# Shaping a nanobody against ribosomal protein bS18

How can a binder hold an exposed greasy patch ringed by charged side chains? It has to cover the nonpolar atoms without stranding charges away from water. This is the problem posed by small ribosomal subunit protein bS18 from Gemmataceae. All structures and effects on binding described here are computed, not measured.

Target: MQPKKLRRHRHLQCRYCTKQGCPRPAFVDYKDVANLKKMMTSNAKLFGRKRSGLCATYQRAMAEAVKRARFMGLLPYVGE

Starting nanobody: QVQLVESGGGLVQAGGSLRLSCTASGRTSNIDIVAWFRQAPGKERDRVSAIIIRSGTTWYHDSVKGRFTISRDNAKNTVYLQMNSLKPEDTAVYYCAALVPDPDDPFSSDTYWGQGTQVTVSS

A model of the two together, with the target as the first chain:
């Protein structure tokens, strides 16, 4: 009888993380607009963690990069 | 924590020029980006221009490219917007805003706004 596989939130789902851990200090370049857009809807809304798969630290770094990119005019605000 | 005061607004004829100033006070050492926004009556707030304080990197909305120049004087904690070749459609309240990282949380920032300065361009 095979044991049940429990789905858990793993750092390995995060595109920035490896089995050895997540790089620190966490950095997401807000000027790399193509990279930011991979984590966003067509209305320029940032994905939540379940959809993005990012660890908590990188989700926050991504959110901050998006905020800065919008402030610099590189990305629209939601619904623009 | 950070207070911003705009100045330099006023009434000017089309084709004229104005220079806006945004002077920051308080805990200004961590200001990352300063931006100018504008809002005309009945319209949404628009981004106009921005500057990264540490590097001097700038951005301009297409509607103002070639006419407006953003600059900084870090010694005076002041950001300027030089507005040339003004048009009636530039009429708005102009706001400066500052994006300031939280010193206790490197992934959080606050946005601070000035009270605005009126720019009116008559034909």
């Amino acid at each position: 009888m095979q044991p049940k596989k429990l789905r858990r939130h793993r750092h390995l789902q995060c595109r920035y993380c490896t089995k050895q851990g997540c790089p620190r200090p966490a950095f997401v370049d807000y000027k790399d607009v193509a990279n930011l857009k991979k984590m966003m809807t067509s209305n320029a809304k940032l994905f939540g963690r379940k959809r993005s798969g990012l660890c908590a630290t990188y989700q926050r770094a991504m959110a901050e990069a998006v905020k800065r990119a919008r402030f610099m005019g590189l990305l629209p605000y939601v619904g623009e | 924590q950070v207070q911003l005061v705009e100045s330099g607004g006023g009434l000017v004829q089309a084709g004229g020029s104005l220079r806006l100033s945004c002077t920051a006070s308080g805990r200004t050492s961590n200001i990352d980006i300063v931006a100018w926004f504008r809002q005309a009556p009945g319209k949404e707030r628009d981004r106009v221009s921005a500057i990264i304080i540490r590097s001097g990197t700038t951005w301009y909305h297409d509607s103002v490219k070639g006419r407006f120049t953003i600059s900084r004087d870090n010694a005076k904690n002041t950001v300027y917007l030089q507005m040339n070749s003004l048009k009636p459609e530039d009429t708005a309240v102009y706001y400066c805003a500052a994006l300031v990282p939280d010193p206790d949380d490197p992934f959080s920032s606050d946005t601070y706004w000035g009270q605005g300065t009126q720019v009116t361009v008559s034909s």

Numbering is sequential along each chain and follows no antibody scheme. The patch consists of the target's helical F71 and M72. Binder residues I33, A35, F37, A97, L99 and T111 surround F71, while I33, A50, I52 and W59 meet M72. Every change is made in the binder, and each design is compared with the baseline, the best design up to that point.

## D105->S and S109->N

What happens when two polar CDR3 residues change together? The design ranks lower. In the baseline, D105 forms a salt bridge with the target's R60, and S109 hydrogen-bonds to its E64 and K67. Serine gives up a charge and asparagine adds bulk, but the variant cannot be placed reliably, and either could be responsible.

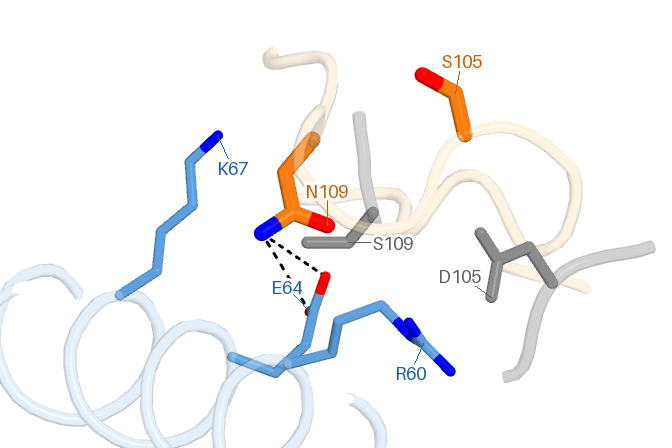
D105->S and S109->N near R60, E64 and K67, with old side chains gray, new ones orange and target residues blue. Only one of the repeated predictions is pictured each time, with dashes for its possible hydrogen bonds; the text follows the consensus of the predictions, so the two can differ.

## A50->E and S108->Y

How do a new acid and a new ring fare? The pair underperforms in silico, with no dependable binding geometry. A50 in CDR2 touches the target's M72, whereas S108 in CDR3 only grazes its E64. A charge beside methionine could be costly, though the changes are not separated here.

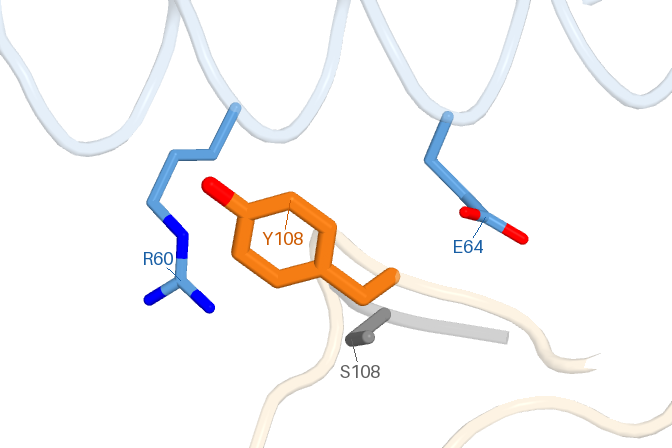
S108->Y, overlaid on the earlier design's pose, near target R60 and E64.

## L99->E

What does glutamate do in place of this CDR3 leucine? Predicted affinity decreases. L99 lies against the target's R68 and F71. Glutamate might pair with the arginine, but the modelled complex becomes uncertain, suggesting that nonpolar cover for F71 matters more.

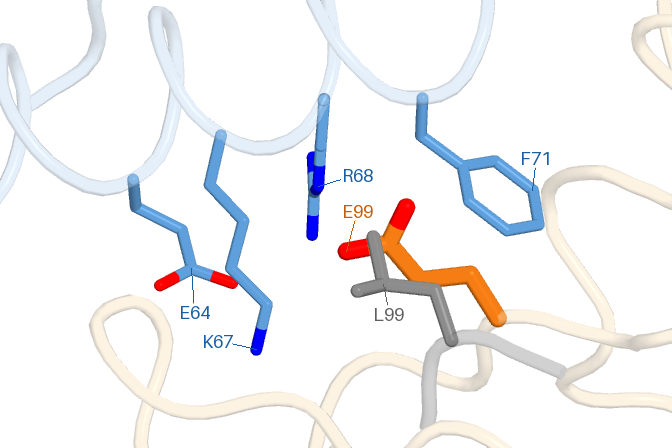
L99->E beside target E64, K67, R68 and F71.

## D32->Q and A50->Y

What about a neutral amide in CDR1 and an aromatic ring in CDR2? The combination is computed to be unfavorable. Glutamine cannot keep D32's salt bridge to the target's R68, and tyrosine is far bulkier than the alanine touching M72. No trustworthy arrangement emerges to tell these effects apart.

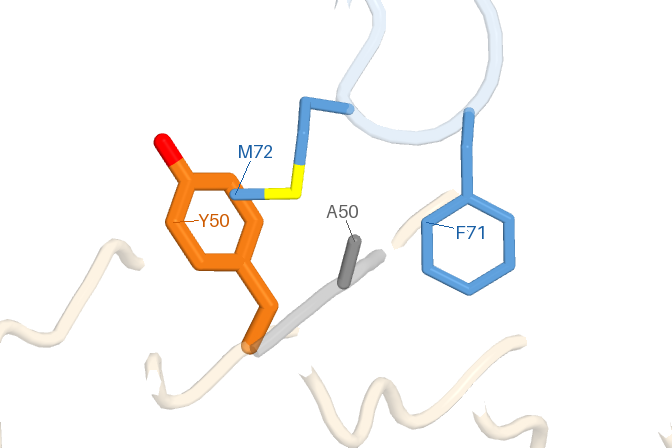
A50->Y beside target F71 and M72.

## A50->Q

How does glutamine alone do at position 50? It ranks lower, again without a clear placement. Every replacement tried here is larger and more polar than alanine, so the space beside the target's M72 probably suits a small, nonpolar residue.

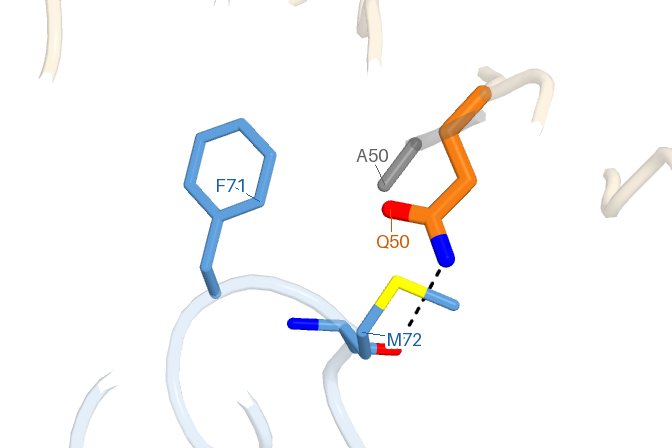
A50->Q beside target F71 and M72.

## I33->R and S108->D

What follows from adding two opposite charges? Predicted affinity falls, and the binder's position is unresolved. I33 in CDR1 covers the target's F71 and M72, and arginine would bring a positive charge near its R68. Aspartate at 108 could also be repelled by the target's E64.

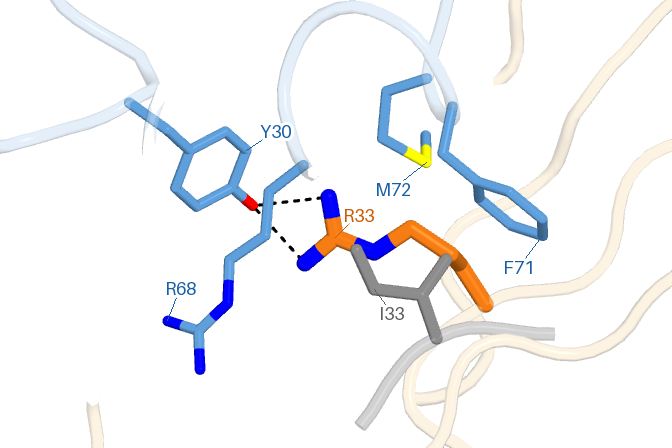
I33->R among target Y30, R68, F71 and M72.

## D32->S

What is the effect of serine at position 32? The design ranks higher and becomes the baseline. The salt bridge to the target's R68 disappears, and S32 makes no lasting contact, so the contacts do not explain the gain. Perhaps aspartate's bridge does not repay the cost of shedding water.

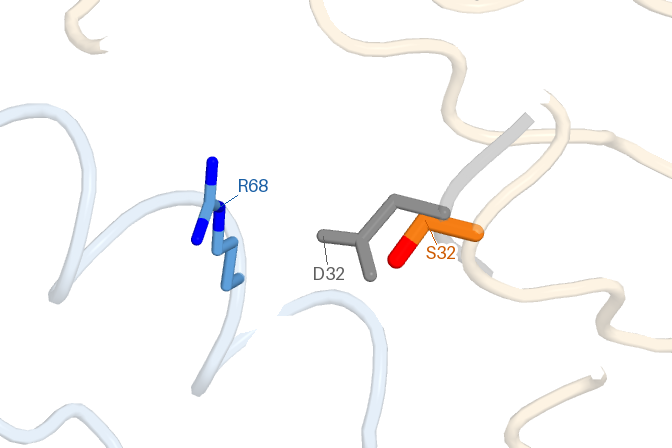
D32->S near target R68.

## I33->V and S109->T

How much do two conservative changes matter? The design ranks far lower, and its geometry is unreliable. Valine shortens the side chain covering the target's F71 and M72, while threonine adds a methyl group where serine bonds to E64 and K67. Either or both may upset a close fit.

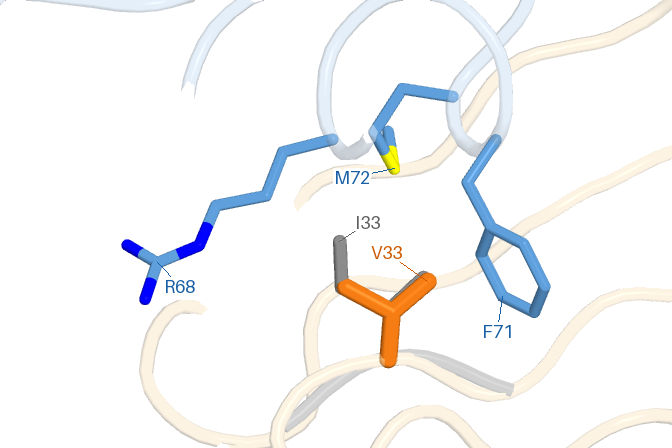
I33->V, overlaid on the earlier design's pose, near target R68, F71 and M72.

## I52->D

What does an acid do at this CDR2 position? Predicted affinity increases, and D52 joins S32 in the baseline. Like isoleucine, aspartate touches the target's M72, but it also hydrogen-bonds to Y30. The binder's T57 gains contact with the target's K31, although S109 loses a hydrogen bond to K67. This edge of the patch appears to welcome a polar partner.

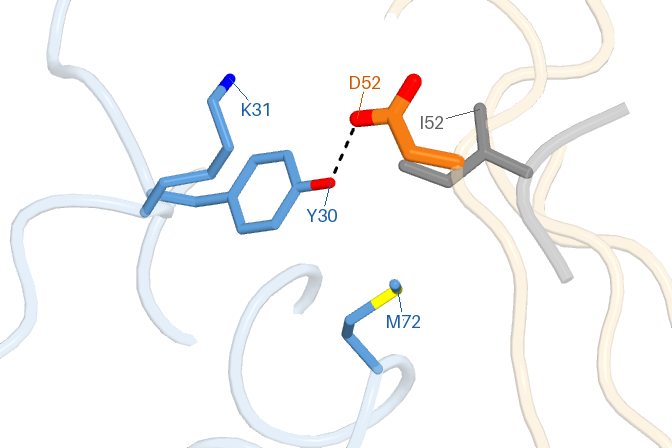
I52->D beside target Y30, K31 and M72.

## F107->L

How does leucine compare with phenylalanine in CDR3? It ranks about the same and is not kept. L107 retains contact with the target's R60 and A61 but no longer reaches its T57. The binder's own T57 also leaves K31. A smaller nonpolar group apparently suffices.

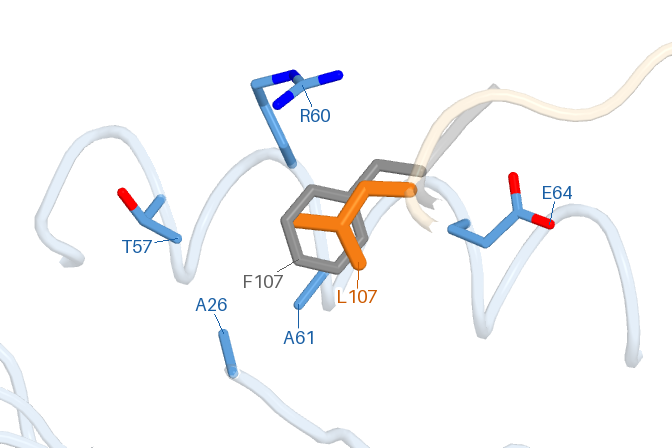
F107->L among target A26, T57, R60, A61 and E64.

## D52->L

What if position 52 becomes nonpolar again? The design underperforms in silico. Leucine still touches the target's M72, but the Y30 hydrogen bond goes, as does the binder T57 contact with K31. L99 newly meets the target's K67, evidently without compensating. Both isoleucine and leucine trail aspartate, which supports a role for the polar bond.

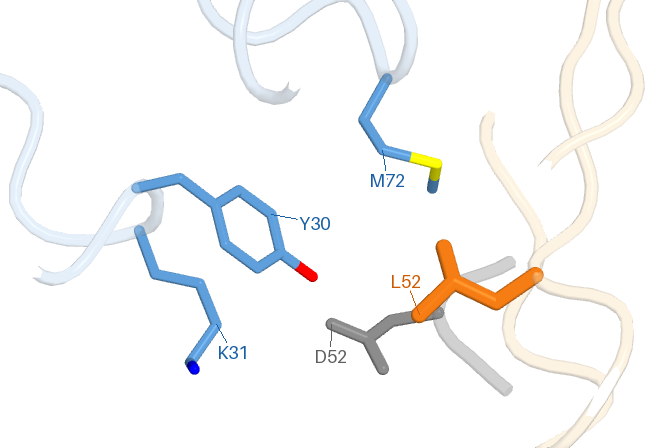
D52->L beside target Y30, K31 and M72.

## S32->E and F107->Y

What comes of pairing glutamate in CDR1 with tyrosine in CDR3? The design outperforms the baseline in silico, and both changes carry forward. Where serine had no steady partner, E32 lies along the target's R68 and forms a salt bridge. Y107 keeps phenylalanine's contacts, adds A26 and hydrogen-bonds to that residue's backbone, while its own backbone bonds to R60.

Elsewhere, D52 gains a salt bridge to the target's K31, L99 touches K67, and S109's backbone bonds to E64. Neither change can be credited alone.

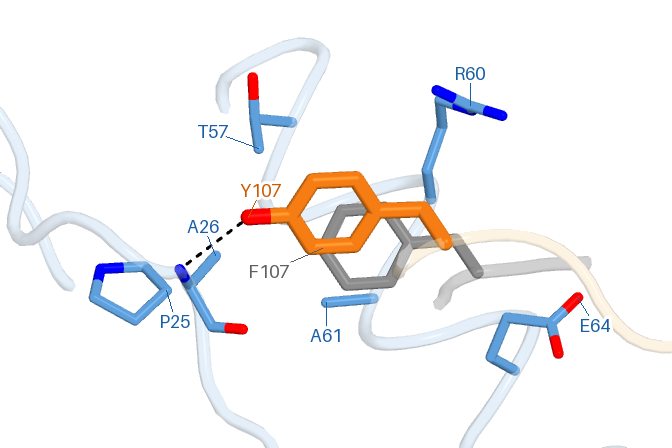
F107->Y among target P25, A26, T57, R60, A61 and E64.

## E32->D

Does the length of this acid matter? The shorter one is computed to be unfavorable. D32 keeps the salt bridge to the target's R68 but loses the close fit along it, and neighboring I33 loses contact with Y30. Since aspartate also trails serine, charge alone seems insufficient here.

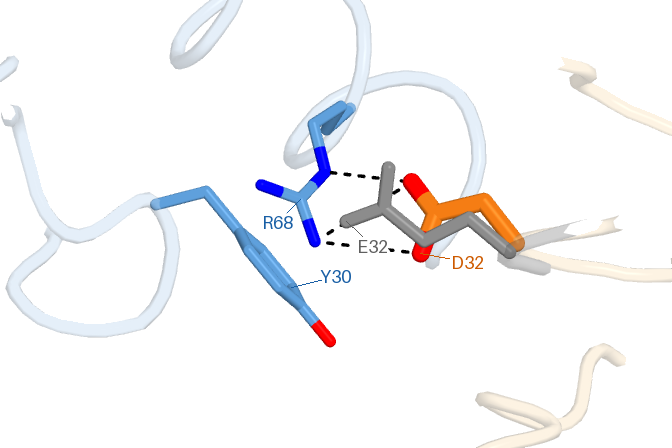
E32->D near target Y30 and R68.

## S109->Q

What does a longer polar side chain do at 109? Predicted affinity decreases sharply. Glutamine hydrogen-bonds to the target's E64 and R68 and rests against both and K67, but serine's backbone bonds and its side-chain bond to K67 vanish. The D52 bridge to K31 and the L99 contact with K67 also go. Serine probably lets the loop sit close, consistent with the losing designs containing asparagine or threonine.

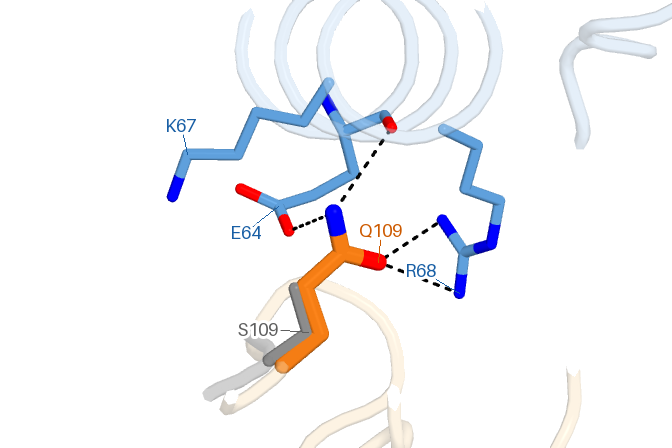
S109->Q beside target E64, K67 and R68.

## Y107->K

How does lysine fare in place of the ring? It ranks far lower. K107 touches only the target's T57, giving up the hydrogen bonds and the contacts with A26, R60 and A61. A flexible, positive side chain likely fits poorly beside R60, where phenylalanine, leucine and tyrosine all settle.

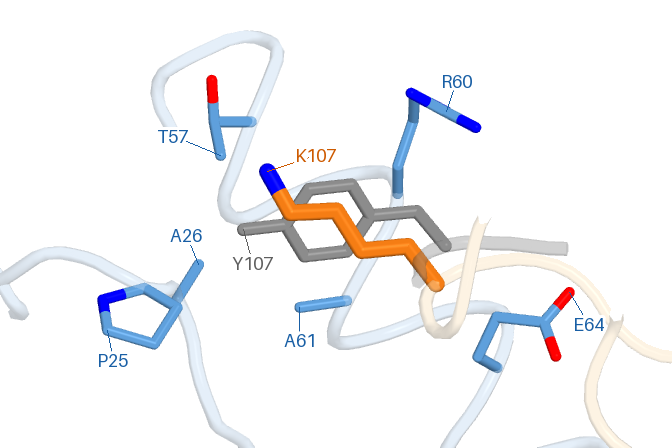
Y107->K among target P25, A26, T57, R60, A61 and E64.

## S108->Y

What does tyrosine at 108 do by itself? Predicted affinity is essentially unchanged, and serine stays. Both residues only brush the target's R60 and E64, though the binder's T57 now reaches M72. This tolerance points toward A50->E as the trouble in the earlier pair, although the baseline has since changed.

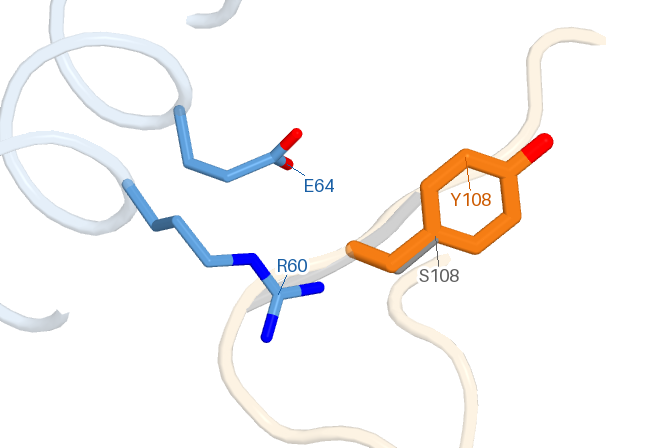
S108->Y near target R60 and E64.

## A97->I

What does more nonpolar bulk at the base of CDR3 do? The design ranks lower. I97 touches the target's F71 as alanine does, and the binder's T57 gains M72. However, F37 loses F71, R47 loses G73, and D52 loses its bridge to K31. The larger side chain seems to displace its neighbors.

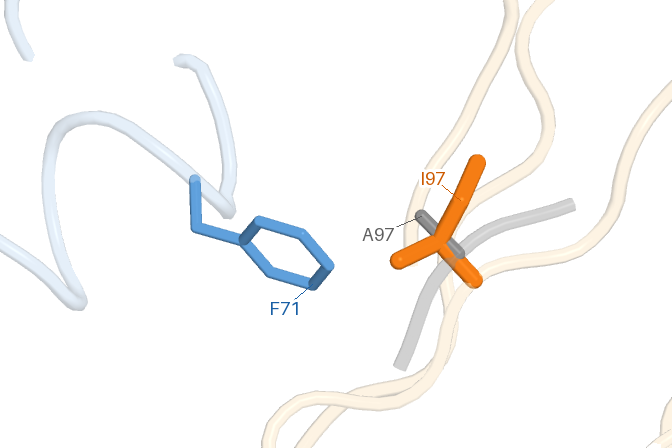
A97->I against target F71.

## What does this target want from a binder?

The best design carries D32->E, I52->D and F107->Y. It ranks far higher than the start, and its interface is predicted with confidence.

Final nanobody: QVQLVESGGGLVQAGGSLRLSCTASGRTSNIEIVAWFRQAPGKERDRVSAIDIRSGTTWYHDSVKGRFTISRDNAKNTVYLQMNSLKPEDTAVYYCAALVPDPDDPYSSDTYWGQGTQVTVSS

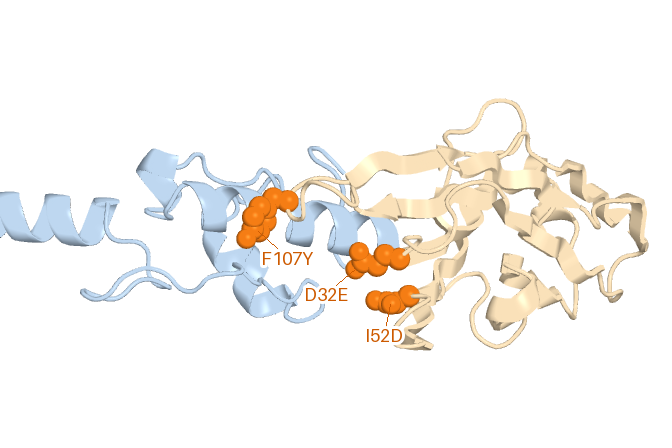
The final complex, target pale blue and binder pale orange, with side chains that differ from the start as orange spheres.

The predictions favor a snug, nonpolar enclosure for the target's F71 and M72, built from the binder's I33, A35, F37, A50, W59, A97, L99 and T111. Small residues suit 50 and 97. Framework residue R47, never varied, bonds to the target's backbone at R70 and L75 and pairs with E80.

Around that core, they favor polar groups with the right reach: glutamate at 32 for the target's R68, aspartate at 52 for Y30 and K31, and serine at 109 for E64 and K67. D105 pairs with R60, while 107 suits a largely nonpolar side chain, with tyrosine also bonding to A26. Position 108 tolerates serine or tyrosine.

The predictions argue against an acid at 99, lysine at 107, aspartate at 32, aliphatic residues at 52, and added bulk at 50, 97 or 109.